# Side-chain changes in a nanobody directed at a CYTH domain

The site on this CYTH domain-containing protein from Hyphomicrobiales poses a problem of mixed charge. Its strands and loops place arginines and lysines close to glutamates, with nonpolar patches among them. A side chain that complements one neighbor may therefore repel the next, and any polar group that becomes buried needs a partner to replace the water it loses.

Target sequence: MPVEIERKYLVTSDAWREDMAGTPYRQGYMCVSELATVRVRQAGERAFLTIKGATAGLSRAEFEYEIPVPDAEIMLRDHCTKPLIEKTRYEVPFGGKIWTVDVFDAANAGLIVAEVELTHADEQVQIPPWAGREVTDDPRYRNSSLISDPMNGSDQ

Starting binder, a 120-residue nanobody (VHH): DVQLVESGGGLVQAGGSLGLSCAASGTTSSFLYAGWYRQAPGKQREMVATSLPSGNINYADSAKGRFTISRDNAKNTVYLQMNSLKPEDTAVYYCNYIDLSDDDDRTVYWGQGTQVTVSS

Backbone model:
């Protein structure tokens, strides 16, 4: 399987938003070790428990199970490290691709990040006019970093 | 290791129908973006239809009203029903899956493609 390329941008306007419905996410980690991470995520009316093994080379084991929302609520409240990641995700068509636009809340309120996946490194992708600075290679905008080192929503 | 296998392509007369399927193996993630793309000779690969984790479905203008995407998450399979086919629909059709579960390490998977040929 070839390595795929993603691009990540800060979002500078709300021109993408219109009447789109978003999906609220609340997620946190129950356990982070060298062997595995255990994540709880509530996405709208569904909830998931995800176990990922350590990255070994280009792959890692992944197990994901849908769980009852009431159980996830207890896990997120009492059994995850704080702060949680809280955001609303929108799926925004542009330029023949689907962009995910994450509007962060709580500890990261004011941060809006858009991502898109490319088929290969030199693909010409149309950049939306609402996208701002590219942050693809800035580790501060990884979700794993936003848990331990939240950002104020101003231009980071 | 995730593998995608497209099937259902072939030769069909204009006005006919074909059903494509794409089965994914090697993943248990439930947050998969699934899509159908096509590439005619000498052209760039273009989106035909997408089925998103939210349940949202998008079609290219050329496919709207004629093509229907559907998915079976339990089988990790995405389908494209193509009706009222035209010669300009002739292309290699590719499925893709994007795992959106991990925002830090998103992965795009592509199938090898299945040829659809629509004769006039």
């Amino acid at each position: 399987m070839p390595v795929e390329i993603e691009r990540k941008y800060l979002v500078t306007s709300d021109a993408w938003r219109e009447d789109m419905a978003g999906t609220p996410y609340r997620q946190g980690y129950m356990c982070v070790s060298e062997l595995a991470t255990v994540r709880v995520r509530q996405a709208g009316e569904r909830a998931f428990l995800t176990i990922k093994g350590a990255t070994a080379g280009l792959s890692r084991a992944e197990f994901e199970y849908e769980i009852p929302v009431p159980d996830a609520e207890i896990m997120l409240r009492d059994h995850c490290t704080k702060p949680l990641i809280e955001k609303t995700r929108y799926e925004v068509p542009f330029g023949g691709k689907i962009w995910t636009v994450d509007v962060f809340d709580a500890a990261n309120a004011g941060l809006i990040v858009a991502e898109v996946e490319l088929t290969h490194a030199d693909e010409q992708v149309q950049i939306p006019p609402w996208a701002g600075r590219e942050v693809t290679d800035d580790p501060r905008y990884r979700n794993s970093s936003l848990i331990s080192d939240p950002m104020n929503g101003s231009d980071q | 290791d995730v593998q995608l296998v497209e099937s259902g392509g072939g030769l069909v007369q204009a006005g006919g129908s074909l059903g494509l399927s794409c089965a994914a193996s090697g993943t248990t993630s439930s947050f998969l973006y699934a899509g159908w793309y096509r590439q005619a000779p000498g052209k760039q690969r273009e989106m035909v239809a997408t089925s998103l984790p939210s349940g949202n479905i998008n079609y290219a203008d050329s496919a709207k009203g004629r093509f229907t995407i559907s998915r079976d998450n339990a089988k990790n399979t995405v389908y494209l029903q193509m009706n009222s086919l035209k010669p300009e629909d002739t292309a290699v059709y590719y499925c893709n899956y994007i795992d959106l579960s991990d925002d830090d390490d998103r992965t795009v998977y592509w199938g090898q493609g299945t040829q659809v040929t629509v004769s006039s």

All structures and binding effects described here are computed, and none is measured. Residues are numbered sequentially along each chain, without an antibody numbering scheme. Each round introduces binder mutations into the template, the best design up to that point.

## Round 1: N56K and Y109L

Computationally, the binder carrying N56K and Y109L compares very unfavorably with the template, and both mutations are discarded. In the starting binder, Asn56 of CDR2 only grazes target Glu91, and Tyr109 of CDR3 only grazes target Met1. The variant has no reliably modelled pose. Such marginal contacts do not explain the loss, and neither mutation can be singled out.

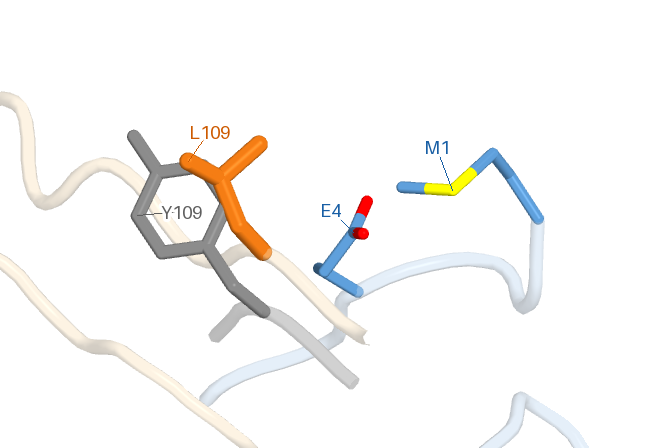
Y109L is shown near target Met1 and Glu4, with the old side chain gray, the new one orange and target residues blue. The close-ups each come from a single predicted structure, whose polar contacts are dashed; the text goes by what most predictions agree on, which may be fewer bonds.

## Round 2: Y33H and T107I

With Y33H and T107I, the modelled complex seems more tightly bound, and this variant becomes the template. In CDR1, histidine rests against target Ile98 as tyrosine did. In CDR3, Thr107 has no persistent partner, whereas isoleucine packs against target Pro2 and Leu58. Elsewhere, binder Ser54 gains a backbone hydrogen bond to target Glu91, while binder Asp105 comes close to the like-charged target Glu4. The added nonpolar packing is a plausible source of the gain, although the mutations are not separated.

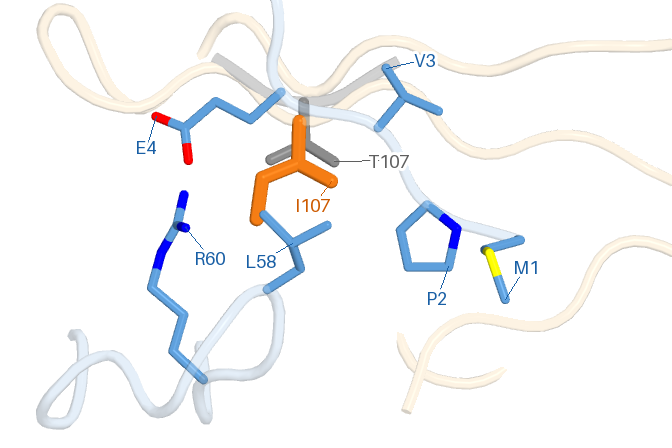
T107I is shown with target Met1, Pro2, Val3, Glu4, Leu58 and Arg60.

## Round 3: I98L

Per the model, I98L probably lowers affinity sharply, so the template is unchanged. Binder Ile98, in CDR3, lies against target Glu117, and the leucine variant yields no dependable pose. Because the two side chains are isomers, the result suggests a need for a particular shape. Branching at the β-carbon may help hold this part of the loop.

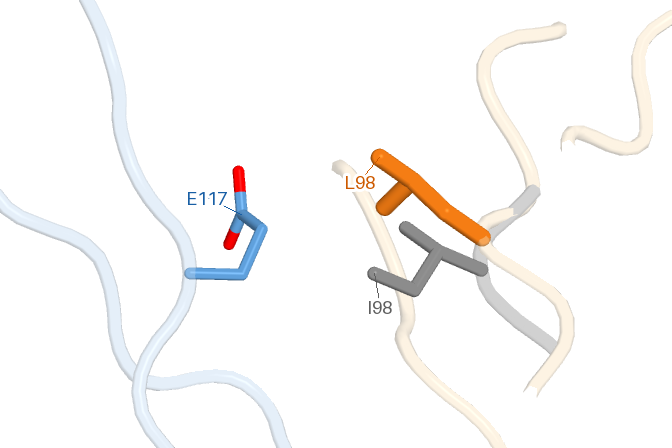
I98L is shown beside target Glu117.

## Round 4: V108Y

In the calculations, V108Y hurts binding severely, and it is not kept. Binder Val108, in CDR3, forms a main-chain hydrogen bond with the backbone of target Val3 and packs against target Glu117. The tyrosine variant cannot be placed with confidence. An aromatic ring may be too large for a position where the two backbones meet so closely.

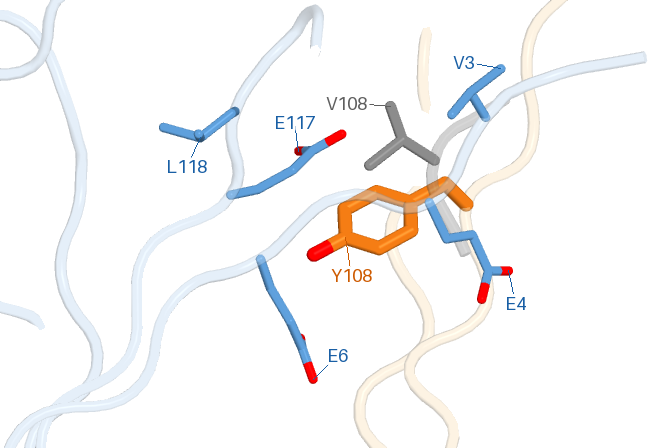
V108Y is shown with target Val3, Glu4, Glu6, Glu117 and Leu118.

## Round 5: L100W

Computationally, the binder carrying L100W compares favorably with the template and replaces it. In the outgoing template, CDR3 Leu100 only brushes target Arg41, Arg89, Thr100 and Glu117. Tryptophan packs against target Glu91, Ile98 and Thr100, hydrogen-bonds to Glu117, and makes a backbone hydrogen bond to Arg89.

An indole offers both a broad nonpolar face and an NH donor, which probably suits this partly acidic surface. The predicted gain comes even though binder Thr28 loses its hydrogen bond to the backbone of target Glu62 and binder His33 loses its packing against target Ile98.

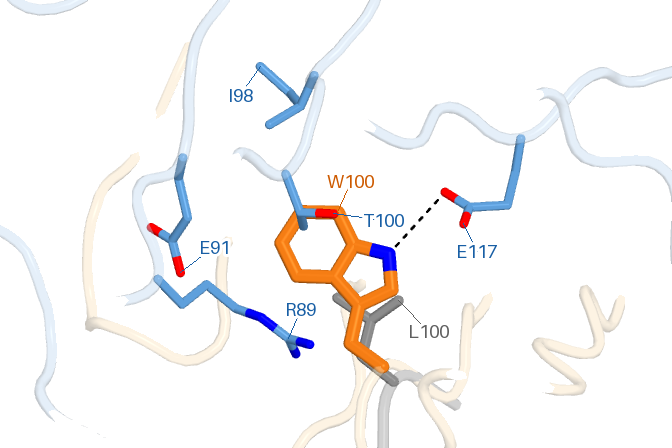
L100W is shown with target Arg89, Glu91, Ile98, Thr100 and Glu117.

## Round 6: T28Q and L52I

With T28Q and L52I, the modelled complex seems far more loosely bound, and the template stands. CDR1 Thr28 now hydrogen-bonds to the backbone of target Glu64, a residue that glutamine scarcely reaches. CDR2 Leu52 covers target Glu91 and Ile98, but isoleucine retains only Glu91.

Hydrogen bonds also disappear from binder Ser54 (backbone) to target Glu91, binder Trp100 to target Glu117, and binder Ser101 to target Arg39. These losses across the loops suggest a shift in how the binder sits, which either mutation could cause.

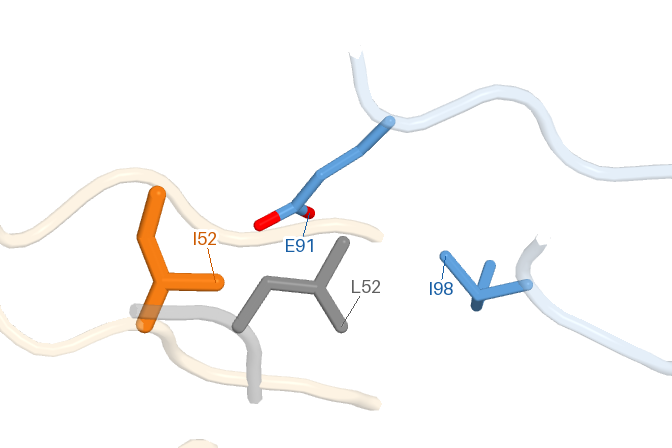
L52I is shown with target Glu91 and Ile98.

## Round 7: R106Q and V108L

Per the model, R106Q with V108L probably reduces affinity greatly, and neither is retained. Binder Arg106, in CDR3, forms salt bridges with target Glu115 and Glu117 and hydrogen-bonds to target Thr100, despite the positive charge of target Arg89 nearby. Binder Val108 pairs with the backbone of target Val3 and packs against Val3 and Glu117. No trustworthy pose emerges for the variant. Glutamine removes the charge and leucine alters the branching, but their effects are confounded.

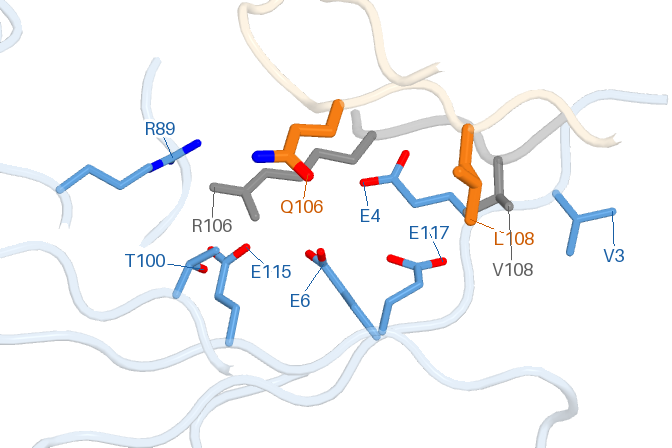
R106Q and V108L are shown with target Val3, Glu4, Glu6, Arg89, Thr100, Glu115 and Glu117.

## Round 8: R106L

Evaluated alone, R106L is predicted to hurt binding badly, and the template keeps arginine. Again the pose is unresolved. Leucine can offer nonpolar packing, but it cannot form the salt bridges to target Glu115 and Glu117 or the hydrogen bond to target Thr100. Together with the previous round, this suggests that the acidic patch needs a long, positively charged partner.

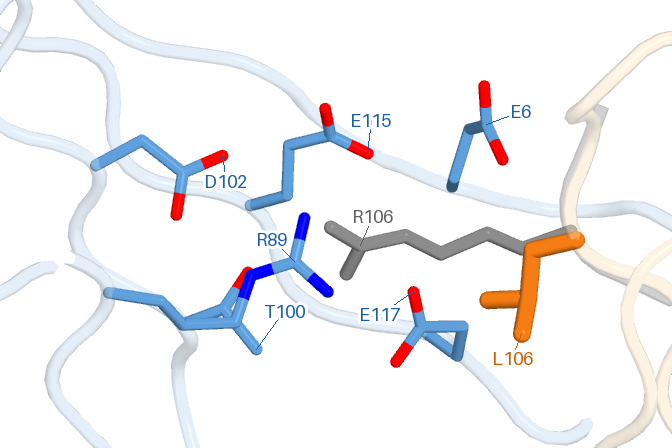
R106L is laid onto the template's pose, with target Glu6, Arg89, Thr100, Asp102, Glu115 and Glu117.

## Round 9: S29E

Computationally, the binder carrying S29E binds comparably to the template, which is retained. CDR1 Ser29 makes only glancing contact with target Glu62 and Glu64. Glutamate brings a negative charge close to Glu62, while binder Asp99 gains a salt bridge with target Arg60. These effects may offset each other, or position 29 may simply contribute little.

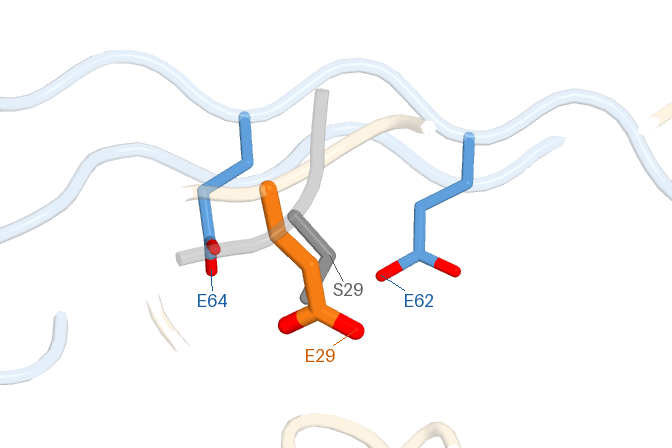
S29E is shown with target Glu62 and Glu64.

## Round 10: D104M

With D104M, the modelled complex seems much more loosely bound, and the mutation is dropped. Binder Asp104, in CDR3, packs against target Arg142 and Asn143. It hydrogen-bonds to the backbones of target Asn143 and Ser144 and to the Ser144 side chain. A short carboxylate is well suited to accepting such bonds from a helical segment. Methionine lacks this group, which may explain why the variant finds no convincing pose.

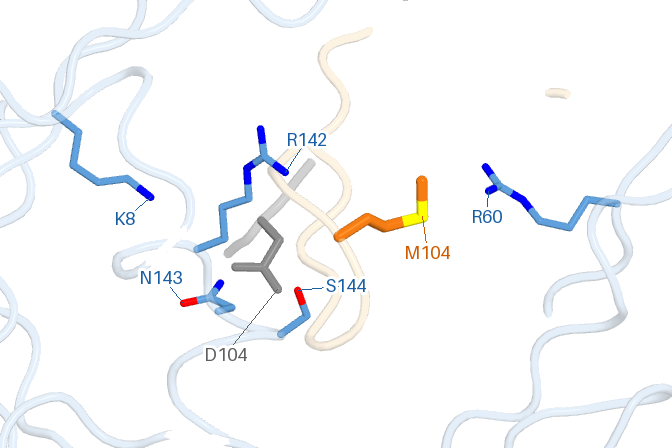
D104M is shown with target Lys8, Arg60, Arg142, Asn143 and Ser144.

## Round 11: I98H

Per the model, I98H probably lowers affinity by a wide margin, and isoleucine stays. Histidine could in principle hydrogen-bond to target Glu117, against which binder Ile98 packs, but no reliable complex results. Like leucine, it lacks a β-branch, so both outcomes fit a shape requirement. The packing contact alone does not explain such sensitivity.

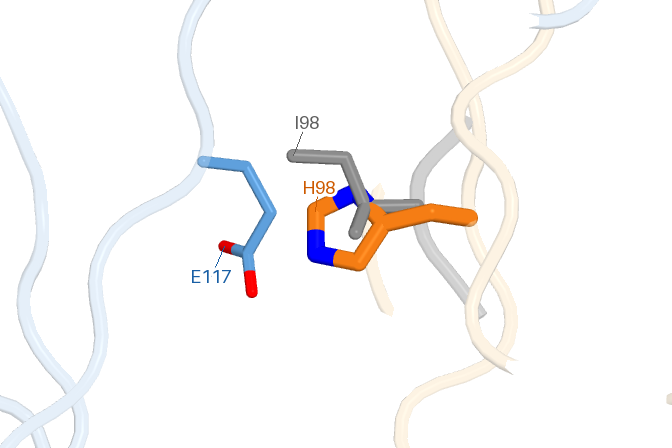
I98H is laid onto the template's pose beside target Glu117.

## Round 12: F31Y

The calculations indicate that F31Y hurts binding, and it is not adopted. CDR1 Phe31 nestles among target Tyr25, Arg41, Ala43, Phe48 and Glu64. Tyrosine keeps these contacts except for Glu64, and its hydroxyl gains no hydrogen bond. Binder Ser101 also loses a hydrogen bond to target Arg39, and binder Val108 no longer packs against target Val3. The pocket appears to prefer a wholly nonpolar ring.

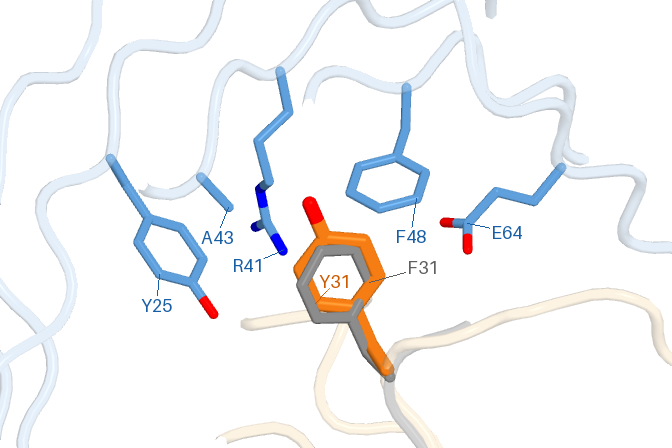
F31Y is shown with target Tyr25, Arg41, Ala43, Phe48 and Glu64.

## Round 13: F31D and S101E

Computationally, the binder carrying F31D and S101E binds far less well than the template, and both mutations are set aside. Of the pocket around binder Phe31, aspartate touches only target Phe48. In CDR3, Glu101 keeps the backbone hydrogen bonds to target Arg39 and Arg41 and adds packing and a salt bridge with Arg41. However, it gives up the serine's side-chain bonds to target Arg39 and Glu64.

Binder Ser29 gains contact with target Glu64, while binder Ser30 leaves target Phe48. The new salt bridge does not rescue the pair. The emptied pocket is a likely cost, though its share is not isolated.

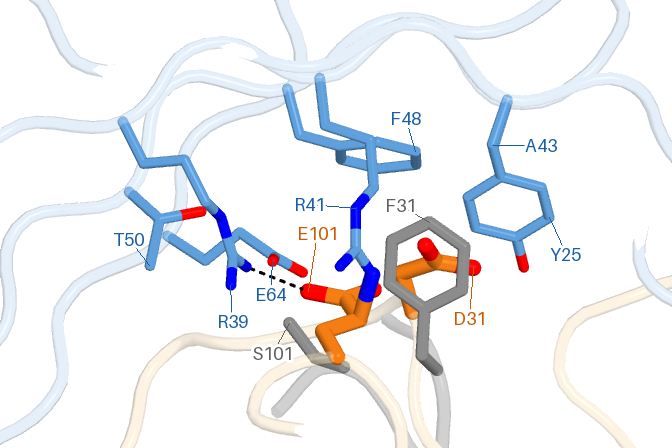
F31D and S101E are shown with target Tyr25, Arg39, Arg41, Ala43, Phe48, Thr50 and Glu64.

## Round 14: D105L

With D105L, the modelled complex seems more loosely bound, so aspartate remains. CDR3 Asp105 forms a salt bridge with target Arg142 but lies near the like-charged target Glu4. Leucine replaces that repulsion with packing against Glu4 and forfeits the salt bridge. Binder Ser101 also loses hydrogen bonds to target Arg39 and Glu64. The aspartate's attraction to Arg142 appears to be worth the nearby repulsion.

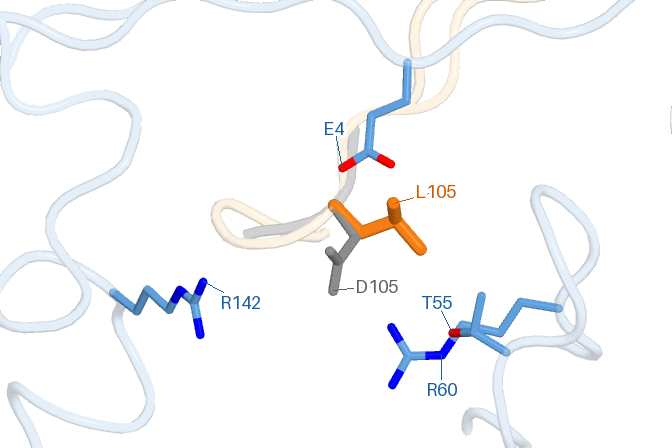
D105L is shown with target Glu4, Thr55, Arg60 and Arg142.

## Round 15: P53H

Per the model, P53H probably weakens affinity drastically, and the template is unaltered. CDR2 Pro53 has only slight contact with target Glu91, yet the variant lacks a dependable pose. Direct contacts do not account for this. Proline restricts the backbone and may position the neighboring binder residues Leu52 and Ser54, which engage Glu91.

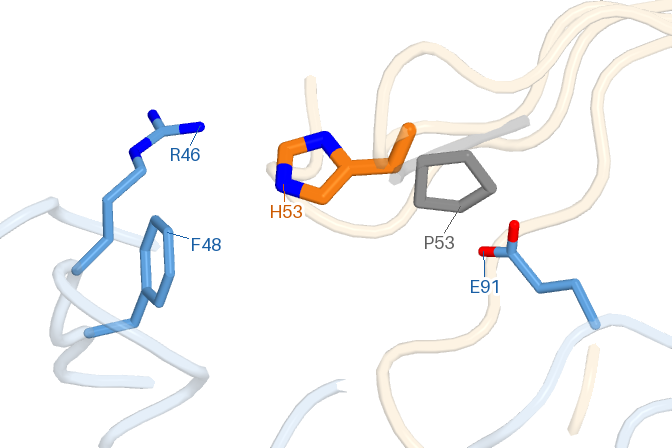
P53H is laid onto the template's pose, with target Arg46, Phe48 and Glu91.

## Round 16: D104R

When evaluated computationally, D104R hurts binding heavily, and it is discarded. The variant cannot be positioned reliably. Arginine cannot take over the aspartate's role as an acceptor at target Asn143 and Ser144, and it would bring positive charge toward target Arg142. With both methionine and arginine disfavored, this site seems to require a compact hydrogen-bond acceptor.

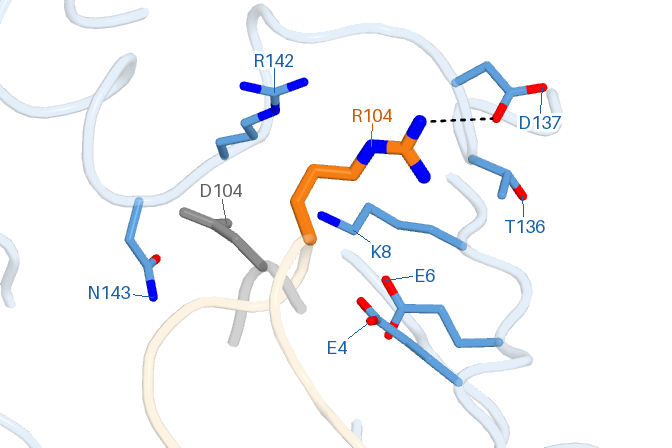
D104R is shown with target Glu4, Glu6, Lys8, Thr136, Asp137, Arg142 and Asn143.

## Round 17: V108T

Computationally, the binder carrying V108T compares favorably with the template and takes its place. Threonine preserves the valine's backbone hydrogen bond and packing with target Val3 but no longer packs against target Glu117. Binder Asp105 gains a backbone hydrogen bond to target Arg60. Unlike tyrosine and leucine, threonine keeps the small β-branched shape. Its hydroxyl may be better tolerated than a methyl near the glutamate, although no hydrogen bond between them is modelled.

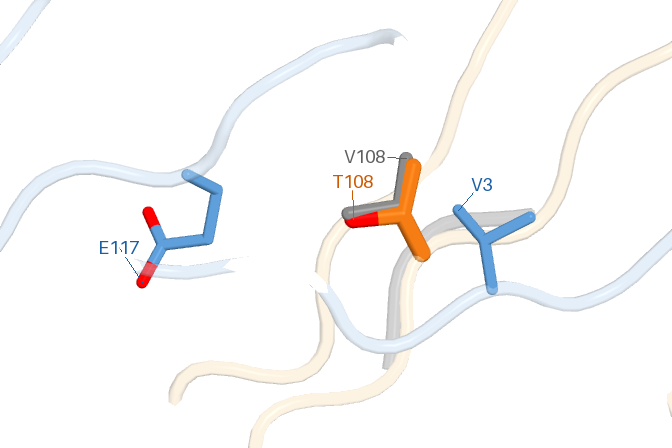
V108T is shown with target Val3 and Glu117.

## Round 18: S29F and H33Y

With S29F and H33Y, the modelled complex seems about as tightly bound as before, and the template is kept. Binder Ser29, which now hydrogen-bonds to target Glu64, becomes a phenylalanine lying against target Glu62 and Glu64. The restored Tyr33 packs against target Ile98, which His33 barely reaches.

Binder Asp99 gains a salt bridge with target Arg60. Meanwhile, binder Ser30 loses contact with target Phe48, and binder Phe31 with target Arg41 and Glu64. Gains at the edge of CDR1 may be balanced by poorer seating of its central ring.

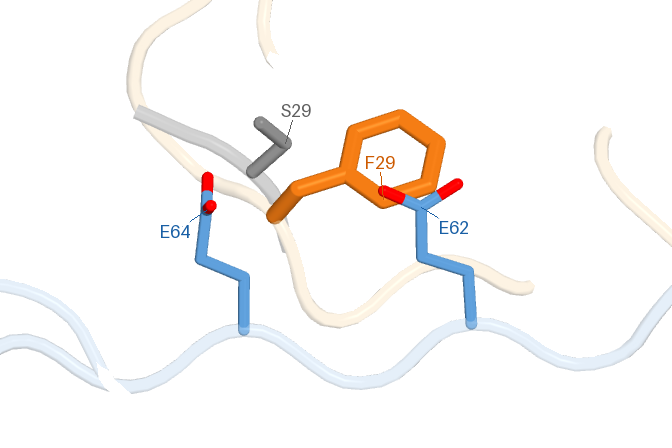
S29F is shown with target Glu62 and Glu64.

## The resulting design

The best design is the round 17 variant, which carries Y33H, L100W, T107I and V108T. Its interface is modelled with confidence, and it is predicted to bind far better than the starting nanobody.

Final sequence: DVQLVESGGGLVQAGGSLGLSCAASGTTSSFLHAGWYRQAPGKQREMVATSLPSGNINYADSAKGRFTISRDNAKNTVYLQMNSLKPEDTAVYYCNYIDWSDDDDRITYWGQGTQVTVSS

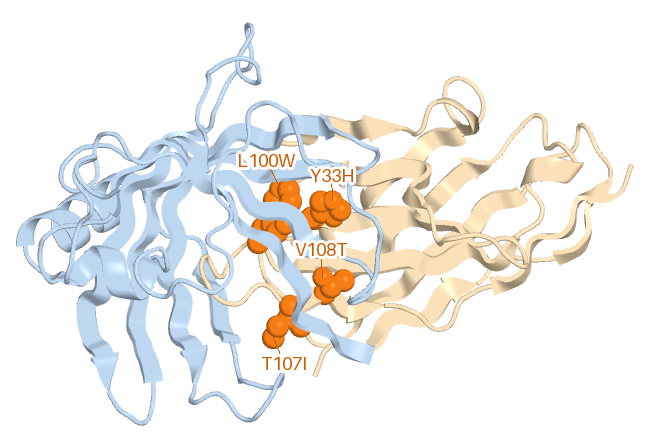
The whole final complex is shown with the target pale blue, the binder pale orange and the side chains that differ from the start as orange spheres.

## What the predictions favor at this site

The predictions favor a CDR3 that matches the target's charges locally. Binder Asp102 pairs with target Lys52 and Arg60, and binder Asp103 with target Arg41, Lys87 and Arg89, although neither is varied here. Substitutions support keeping binder Asp104 at target Asn143 and Ser144, binder Asp105 at target Arg142, and binder Arg106 at target Glu115 and Glu117.

Around these charges, the favored side chains fit closely. Phenylalanine at binder position 31 fills the pocket by target Tyr25 and Phe48, and tryptophan at 100 combines packing with a hydrogen bond to target Glu117. Isoleucine at 98 and a small β-branched residue at 108, preferably threonine, appear to supply the required shapes. Isoleucine at 107 covers target Pro2 and Leu58, though its benefit is seen only alongside Y33H. Binder positions 29 and 33 appear comparatively permissive.

The predictions disfavor removing or reversing the charges at binder positions 104 to 106, adding polarity at 31, enlarging 108, and replacing binder Ile98 or Pro53. Even conservative exchanges can carry a large predicted cost, and a new contact does not help if established ones are displaced to make it.